# A minibinder against an FCD domain-containing protein

The surface this binder covers is largely helical, a strip of hydrophobic side chains bordered by charged ones. It belongs to an FCD domain-containing protein from Streptoalloteichus hindustanus. Structures and binding changes here are computed by a prediction model, not measured at the bench.

Target sequence: MARCGTVFGRYLAAVQRFVAQLDQPEDAARLGGMTRAVLGGDGAAMITFLCTARKCLTTHNAPEGLWAWHEKALAIVIDRAVAGSALERLDSETHQRMLRSYRSAGGSPVDL

Starting binder, 89 residues: MSRAERAKRLIRKLVDLRFEADRRGDDNVVDNVDAIIKIAVGGRPEIDSVDLEELKREVRRTVGEEYARILVRYIDELEALIEEARRDE

Co-folded model of the target and the binder:
């Protein structure tokens, strides 16, 4: 359960870094807004983020390492959902691990 | 195949379909897939067969015939998983 937050926090930071290197303001704004929602504890936004990020990663030929993180993040979110955990609001431990992981991986501060 | 494995496969299929529909700009398919995903991943109140029939009706009304057939099949798979989960509890 808490591993989901740790994995996703690192994934968010990695996608943010990739997008920051692109000259694509609309992609940055869209993913940034979804990043804020997920970091605010909106668990349902995790799958929406994965789908939106996948489009960006495909369009801009993301490196293999980022694709590996994408697949890992998707798998663990699906595992959490199948285990019967509600995703609409993250539990406190998962949420705090995600915030800590995001920050530790170099994620930029966002208004929450 | 276990219920957990079938659920994982269903969610993966929905995510893949959403990605393809989003690439094509088919907002109706995307919106309907998102509604199905929300039920599947645990934003689930106690849902009944009437709610799922309404979802299938919305799919048929708003989505092209090919995608509608696929989505209706996925909703039927979801219903089966829900029924199995209730029976096991």
């Amino acid at each position: 359960m808490a591993r989901c937050g740790t994995v996703f926090g690192r994934y968010l930071a990695a996608v943010q870094r990739f997008v920051a290197q692109l000259d694509q303001p609309e992609d940055a704004a869209r993913l940034g807004g979804m990043t804020r929602a997920v970091l605010g504890g909106d668990g349902a936004a995790m799958i929406t983020f994965l789908c939106t990020a996948r489009k960006c990663l495909t369009t801009h030929n993301a490196p293999e390492g980022l694709w590996a993180w994408h697949e890992k993040a998707l798998a663990i979110v699906i595992d959490r959902a199948v285990a019967g955990s509600a995703l609409e609001r993250l539990d406190s431990e998962t949420h705090q691990r995600m915030l800590r992981s995001y920050r530790s991986a170099g994620g930029s501060p966002v208004d929450l | 195949m276990s219920r957990a494995e079938r659920a994982k496969r269903l969610i993966r299929k929905l995510v893949d379909l959403r990605f393809e529909a989003d690439r094509r700009g088919d907002d109706n398919v995307v919106d309907n897939v998102d509604a199905i995903i929300k039920i599947a991943v645990g934003g689930r109140p106690e849902i009944d067969s009437v709610d799922l029939e309404e979802l299938k009706r919305e799919v048929r009304r708003t989505v092209g015939e090919e995608y509608a057939r696929i989505l209706v099949r996925y909703i039927d798979e979801l219903e089966a998983l829900i029924e199995e989960a209730r029976r096991d509890e």

The binder's first helix lays Ala7, Ile11 and Val15 against target Val82, Ile78 and Cys51. Alongside, binder Lys8, Arg12, Asp16 and Asp22 form salt bridges with target Asp79, Glu71, Arg54 and Lys55, respectively. From the second helix, Ile37 and Val41 cover target Ile47.

Each candidate mutates the baseline, the best binder so far, and is judged against it. Mutations carry forward only when a candidate becomes the baseline.

## The first helix and its flanks

With A7Q/F19W, the modelled interaction gets much stronger, and this becomes the baseline. Binder Gln7 rests on target Val82 as alanine did. Trp19 keeps phenylalanine's contacts with target Arg54 and Lys55 and also reaches Thr58. The broader ring plausibly explains the gain, though neither mutation is tested alone.

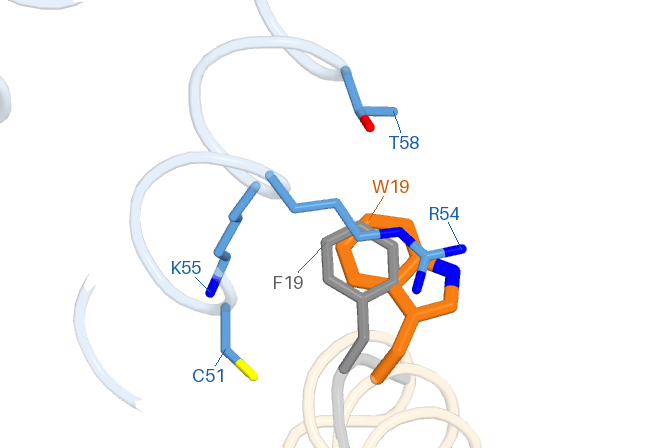
F19W beside target Arg54, Lys55 and Thr58, with the old side chain gray, the new one orange and target residues blue. Here and below, any dashes link polar atoms that lie close in one sampled model; only those that persist from model to model count as bonds in the text.

Q7A/W19E/R44P/I47Y brings a large predicted loss, and the binder can no longer be placed reliably. Glutamate removes the ring lying across target Arg54, Lys55 and Thr58, while proline may disturb the binder's third helix.

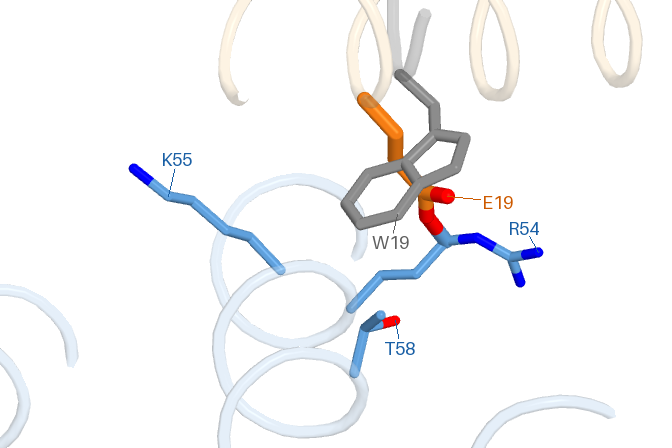
W19E with target Arg54, Lys55 and Thr58.

R3Y/A85Y underperforms badly in silico, leaving the binding mode uncertain. Neither original residue, in the binder's first and fifth helices, has a consistent target partner, so lost contacts do not explain this.

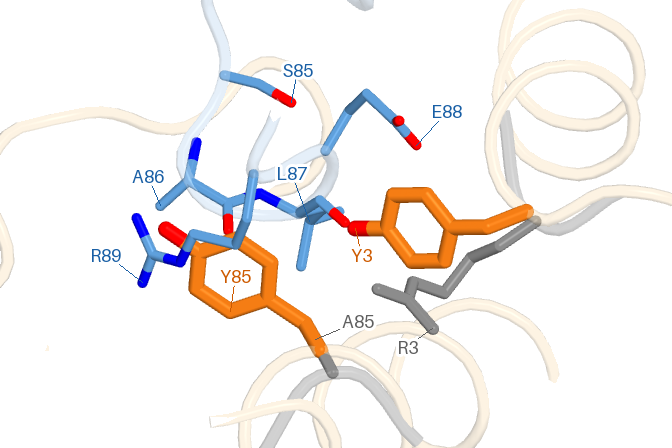
R3Y/A85Y overlaid on the baseline pose, near target Ser85 through Arg89.

## Around target Leu74, Ile78 and Asp79

R12Y/D27T/N32F is inferior by the score. Binder Tyr12 gives up arginine's salt bridge to target Glu71, keeps Leu74 and adds Ile78. Binder positions 27 and 32 stay off the interface, so the cost could lie in that trade or in an indirect effect on the second helix.

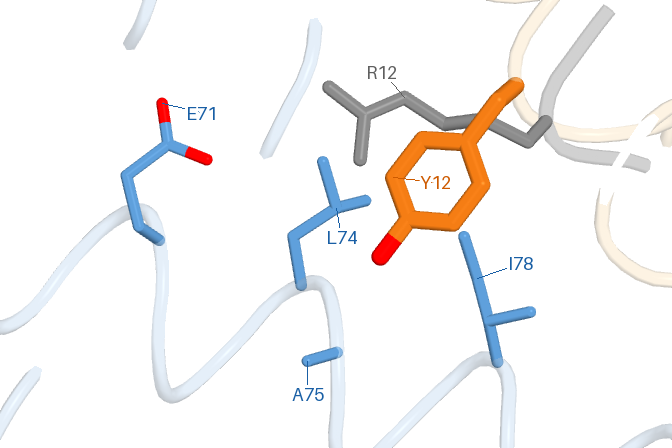
R12Y with target Glu71, Leu74 and Ile78.

K8R/R18M/R44K is expected to hurt greatly, and yields no dependable complex. Binder Lys8 had lain along target Ile78 and Val82 while pairing with Asp79, and Arg18 had covered target Cys51. Arginine preserves the charge at position 8, but its wider tip may fit poorly.

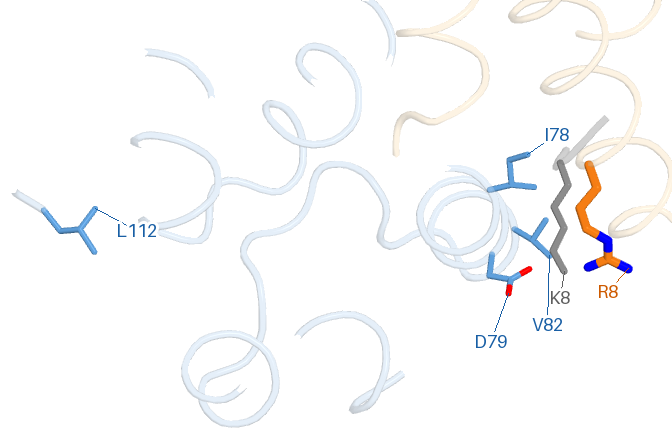
K8R with target Ile78, Asp79 and Val82.

Q7V/R12Y/D34N/G43D makes the modelled interaction far weaker, with no settled placement. It alters the side chains facing target Val82 and Glu71, and replaces a glycine whose flexibility the binder's loop may need.

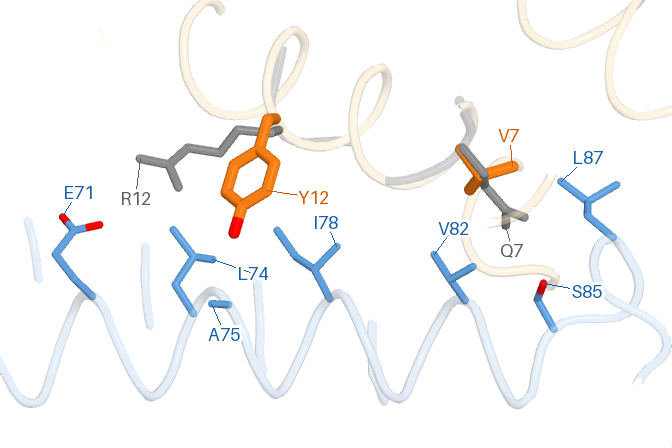
Q7V/R12Y overlaid on the baseline pose, with target Glu71, Leu74 and Val82.

For A4T/R12K/L81A/E89A, the predicted loss is large and the pose unresolved. Lysine may reach target Glu71 less well than arginine, and trimming binder Leu81 could loosen the fifth helix.

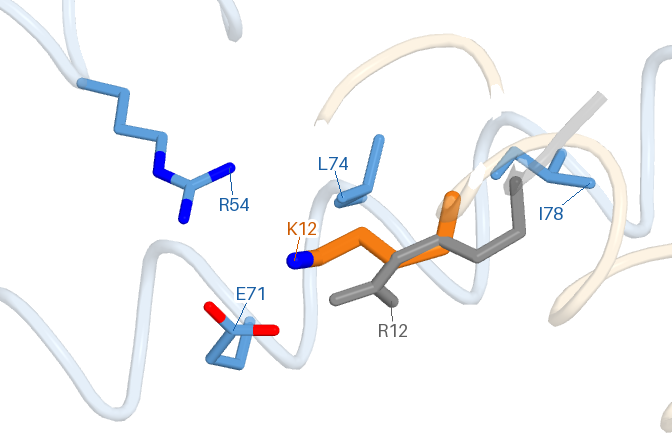
R12K overlaid on the baseline pose, near target Glu71 and Leu74.

R12L/G43D falls far below the baseline in silico, without a trustworthy docking. Leucine cannot keep the salt bridge to target Glu71, but the aspartate in the binder's loop could equally be responsible.

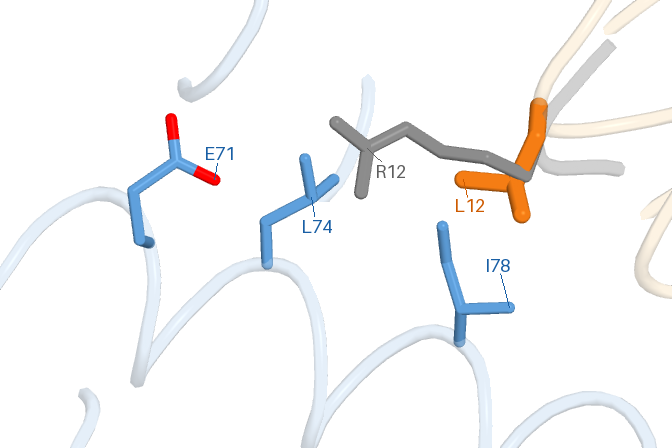
R12L with target Glu71, Leu74 and Ile78.

Q7N/K8Q/I11V/G43S is also far inferior by the score, its placement unclear. Three side chains facing target Ile78 and Val82 shorten together, and the charge pairing with Asp79 disappears, probably leaving this patch poorly covered.

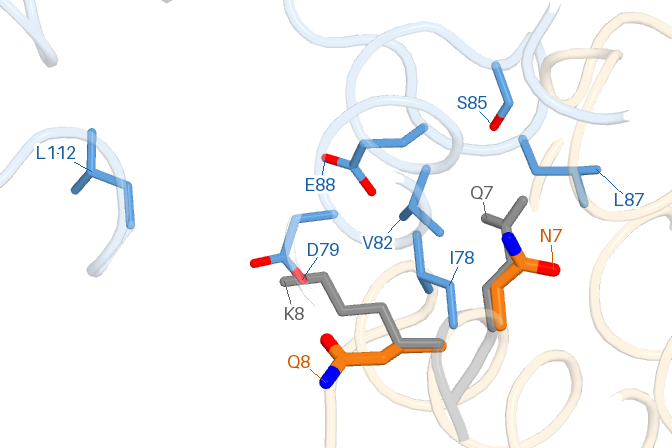
Q7N/K8Q overlaid on the baseline pose, with target Ile78, Asp79 and Val82.

## The target's loop and the adjoining helical face

R12Y/D27T/E46V gives a predicted gain and becomes the baseline. Binder Tyr12 again trades target Glu71 for Ile78 while keeping Leu74, and Thr27 stays clear of the target. On the third helix, Val46 now leans against target Glu88, which the old glutamate did not engage and may have repelled. Since R12Y/D27T lost ground alongside N32F, the difference lies in adding E46V, omitting N32F, or both.

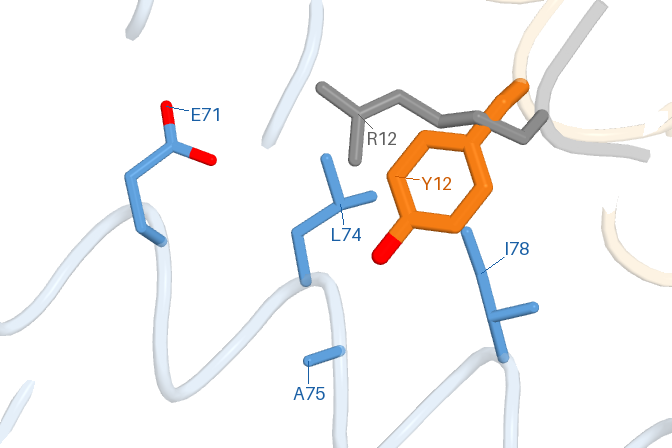
R12Y among target Glu71, Leu74, Ala75 and Ile78.

With Q7V/G43D, the modelled interaction gets weaker. The pose shifts, moving binder position 7 from target Val82 to Leu87. Binder Gly43 had made a backbone hydrogen bond to target Glu88; aspartate instead bonds to the backbone of target Ala44 and sits near target Asp42, where repulsion is likely.

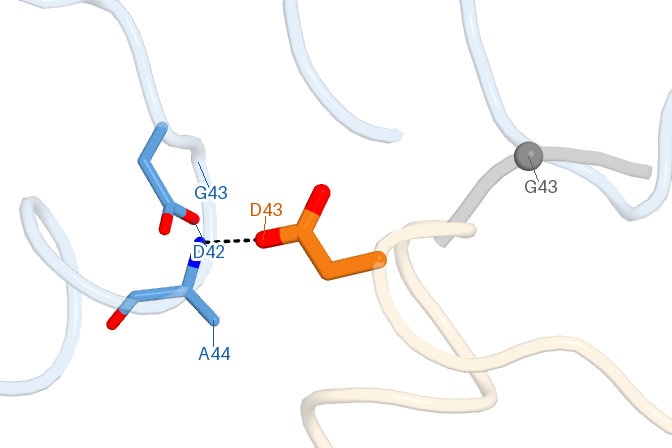
G43D near target Asp42 and Ala44, with the old binder overlaid on the new pose.

W19H/P45E/V46E/V72I leaves the prediction essentially unchanged, so the baseline stands. Binder His19 retains target Arg54 and Thr58 but loses Lys55, positions 45 and 46 let go of target Glu88, and position 72 remains uninvolved. A smaller ring seems tolerable here, and the Val46 contact dispensable.

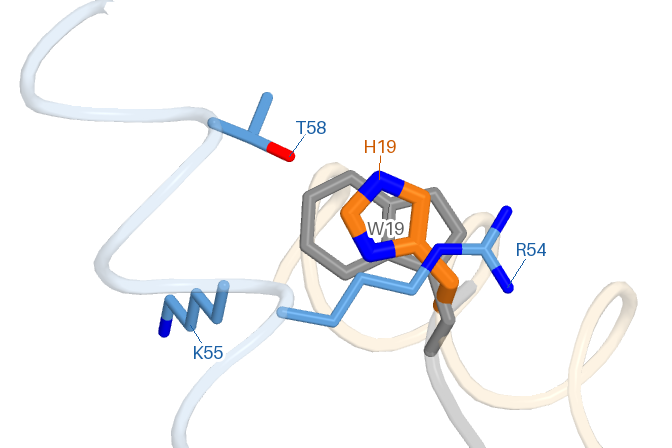
W19H with target Arg54, Lys55 and Thr58.

I11L/K38L is expected to hurt severely, and no reliable arrangement emerges. Binder Ile11 had sat on target Ile78, whereas Lys38 only grazed target Ala44. Leucine's different branching may spoil the fit, though losing the lysine could matter too.

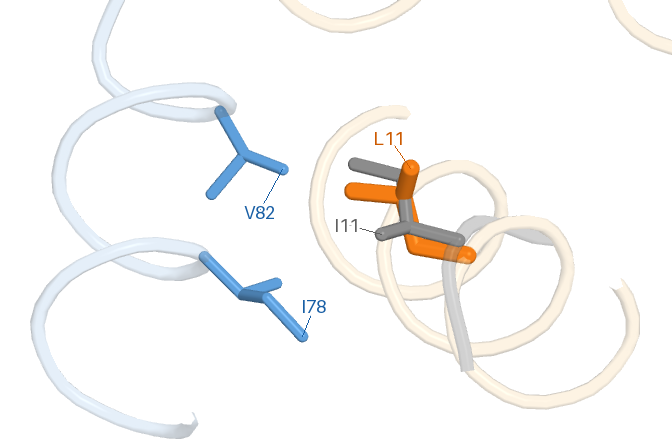
I11L overlaid on the baseline pose, with target Ile78 and Val82.

Q7L/K8I/D34M underperforms by a wide margin in silico. The binder docks differently, with Leu7 on target Leu87 instead of Val82, Ile8 on target Ile78 and Tyr102, and Met34 brushing target Ala44 and Thr48. The lost salt bridge to target Asp79 may have helped hold the helix in register.

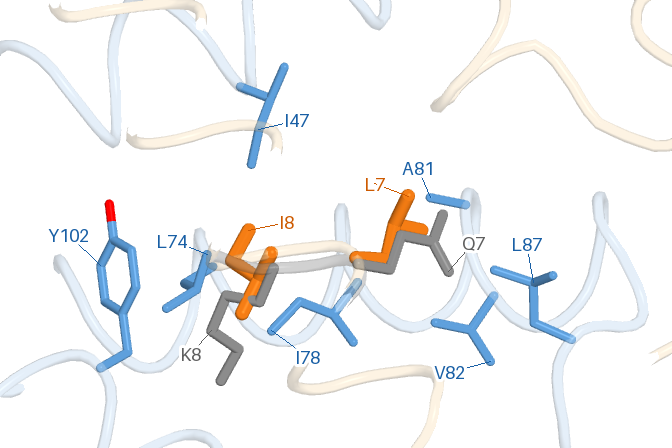
Q7L/K8I near target Ile78, Leu87 and Tyr102, with the old binder overlaid on the new pose.

Y12L/V15Q/G42H produces a steep predicted loss and an undefined binding mode. It removes the ring covering target Leu74 and Ile78, puts a polar group near target Ile47 and Cys51, and may crowd the binder's loop against target Glu88.

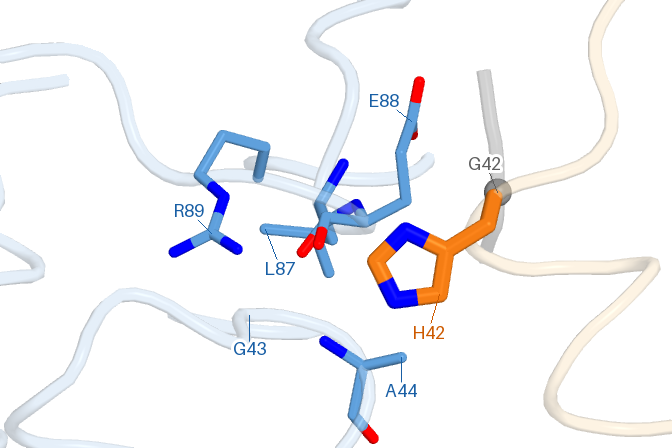
G42H overlaid on the baseline pose, near target Ala44, Leu87 and Glu88.

Y12R/D22H/P45E weakens the modelled interaction. In a different pose, binder Arg12 loses tyrosine's packing without recovering its former salt bridge, and Glu45 only skims target Leu87. Binder His22 meets target Trp67 where aspartate had paired with Lys55, so another charged anchor may have been sacrificed.

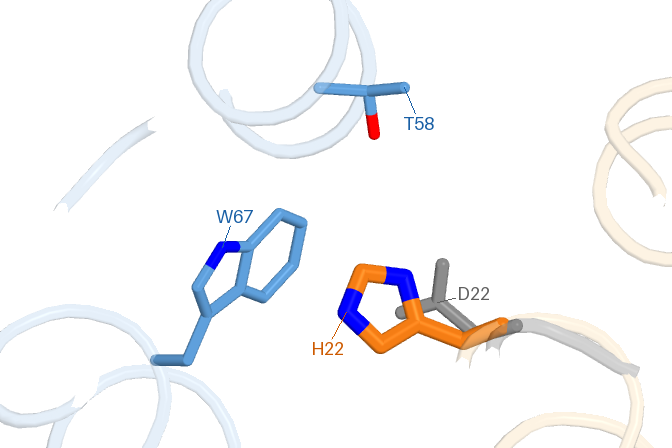
D22H near target Thr58 and Trp67, with the old binder overlaid on the new pose.

Q7A/R18A/I37S is greatly inferior by the score and cannot be positioned with confidence. Binder Arg18 and Ile37 had covered target Cys51 and Ile47, and alanine and serine are probably too small to replace them.

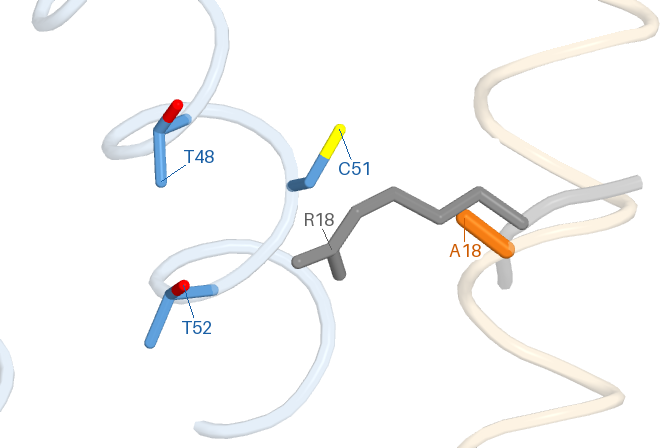
R18A with target Thr48, Cys51 and Thr52.

Q7A/D16N/G43K/P45A outperforms the baseline in silico and replaces it. Binder Ala7 stays on target Val82, Asn16 gives up the salt bridge to target Arg54, and Ala45 loses proline's faint contact with target Glu88. Binder Lys43 exchanges glycine's bond to Glu88 for packing and a hydrogen bond at the backbone of target Gly84. As the pose shifts, binder Arg3 bonds to the backbone of target Leu87, while Lys8 and Val41 gain packing on target Asp79 and Ala44. Better engagement of the target's loop may outweigh the lost bridge, but no single mutation can take the credit.

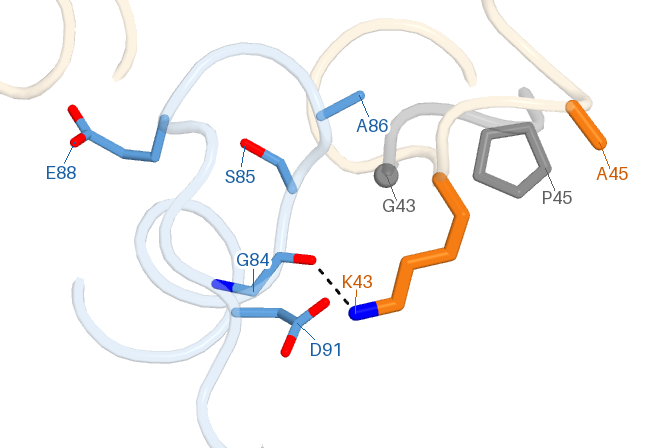
G43K/P45A with target Gly84, Ala86 and Glu88.

## The whole interface

That candidate is the best overall, a large predicted gain over the start, and carries R12Y/D16N/F19W/D27T/G43K/P45A/E46V.

Final binder: MSRAERAKRLIYKLVNLRWEADRRGDTNVVDNVDAIIKIAVGKRAVIDSVDLEELKREVRRTVGEEYARILVRYIDELEALIEEARRDE

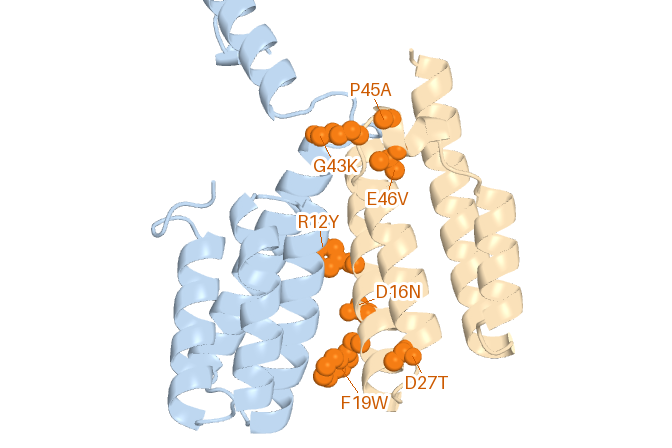
The final complex, target pale blue and binder pale orange, with side chains that differ from the start as orange spheres.

The predictions favor a first helix with Ala7 and Ile11 against target Val82 and Ile78, Tyr12 over target Leu74 and Ile78, and Val15 and Arg18 on target Cys51. They also favor an aromatic ring at binder position 19, beside target Arg54 and Thr58, with binder Lys8 and Asp22 supplying opposite charges to target Asp79 and Lys55.

Elsewhere, the preferred model uses hydrophobic binder residues: Ile37 on target Ile47, Val41 on target Ala44 and Ala81, Ile47 on target Ala86, and Leu81, Ile82 and Ala85 around target Leu87. Binder Arg3, Gly42 and Lys43 hydrogen-bond to the backbone of the target's loop.

The predictions disfavor acidic residues at binder positions 19 and 43, leucine at 12, replacing Lys8 or Ile11, and shrinking Arg18 and Ile37. Because every candidate combines mutations, each of these preferences remains an inference.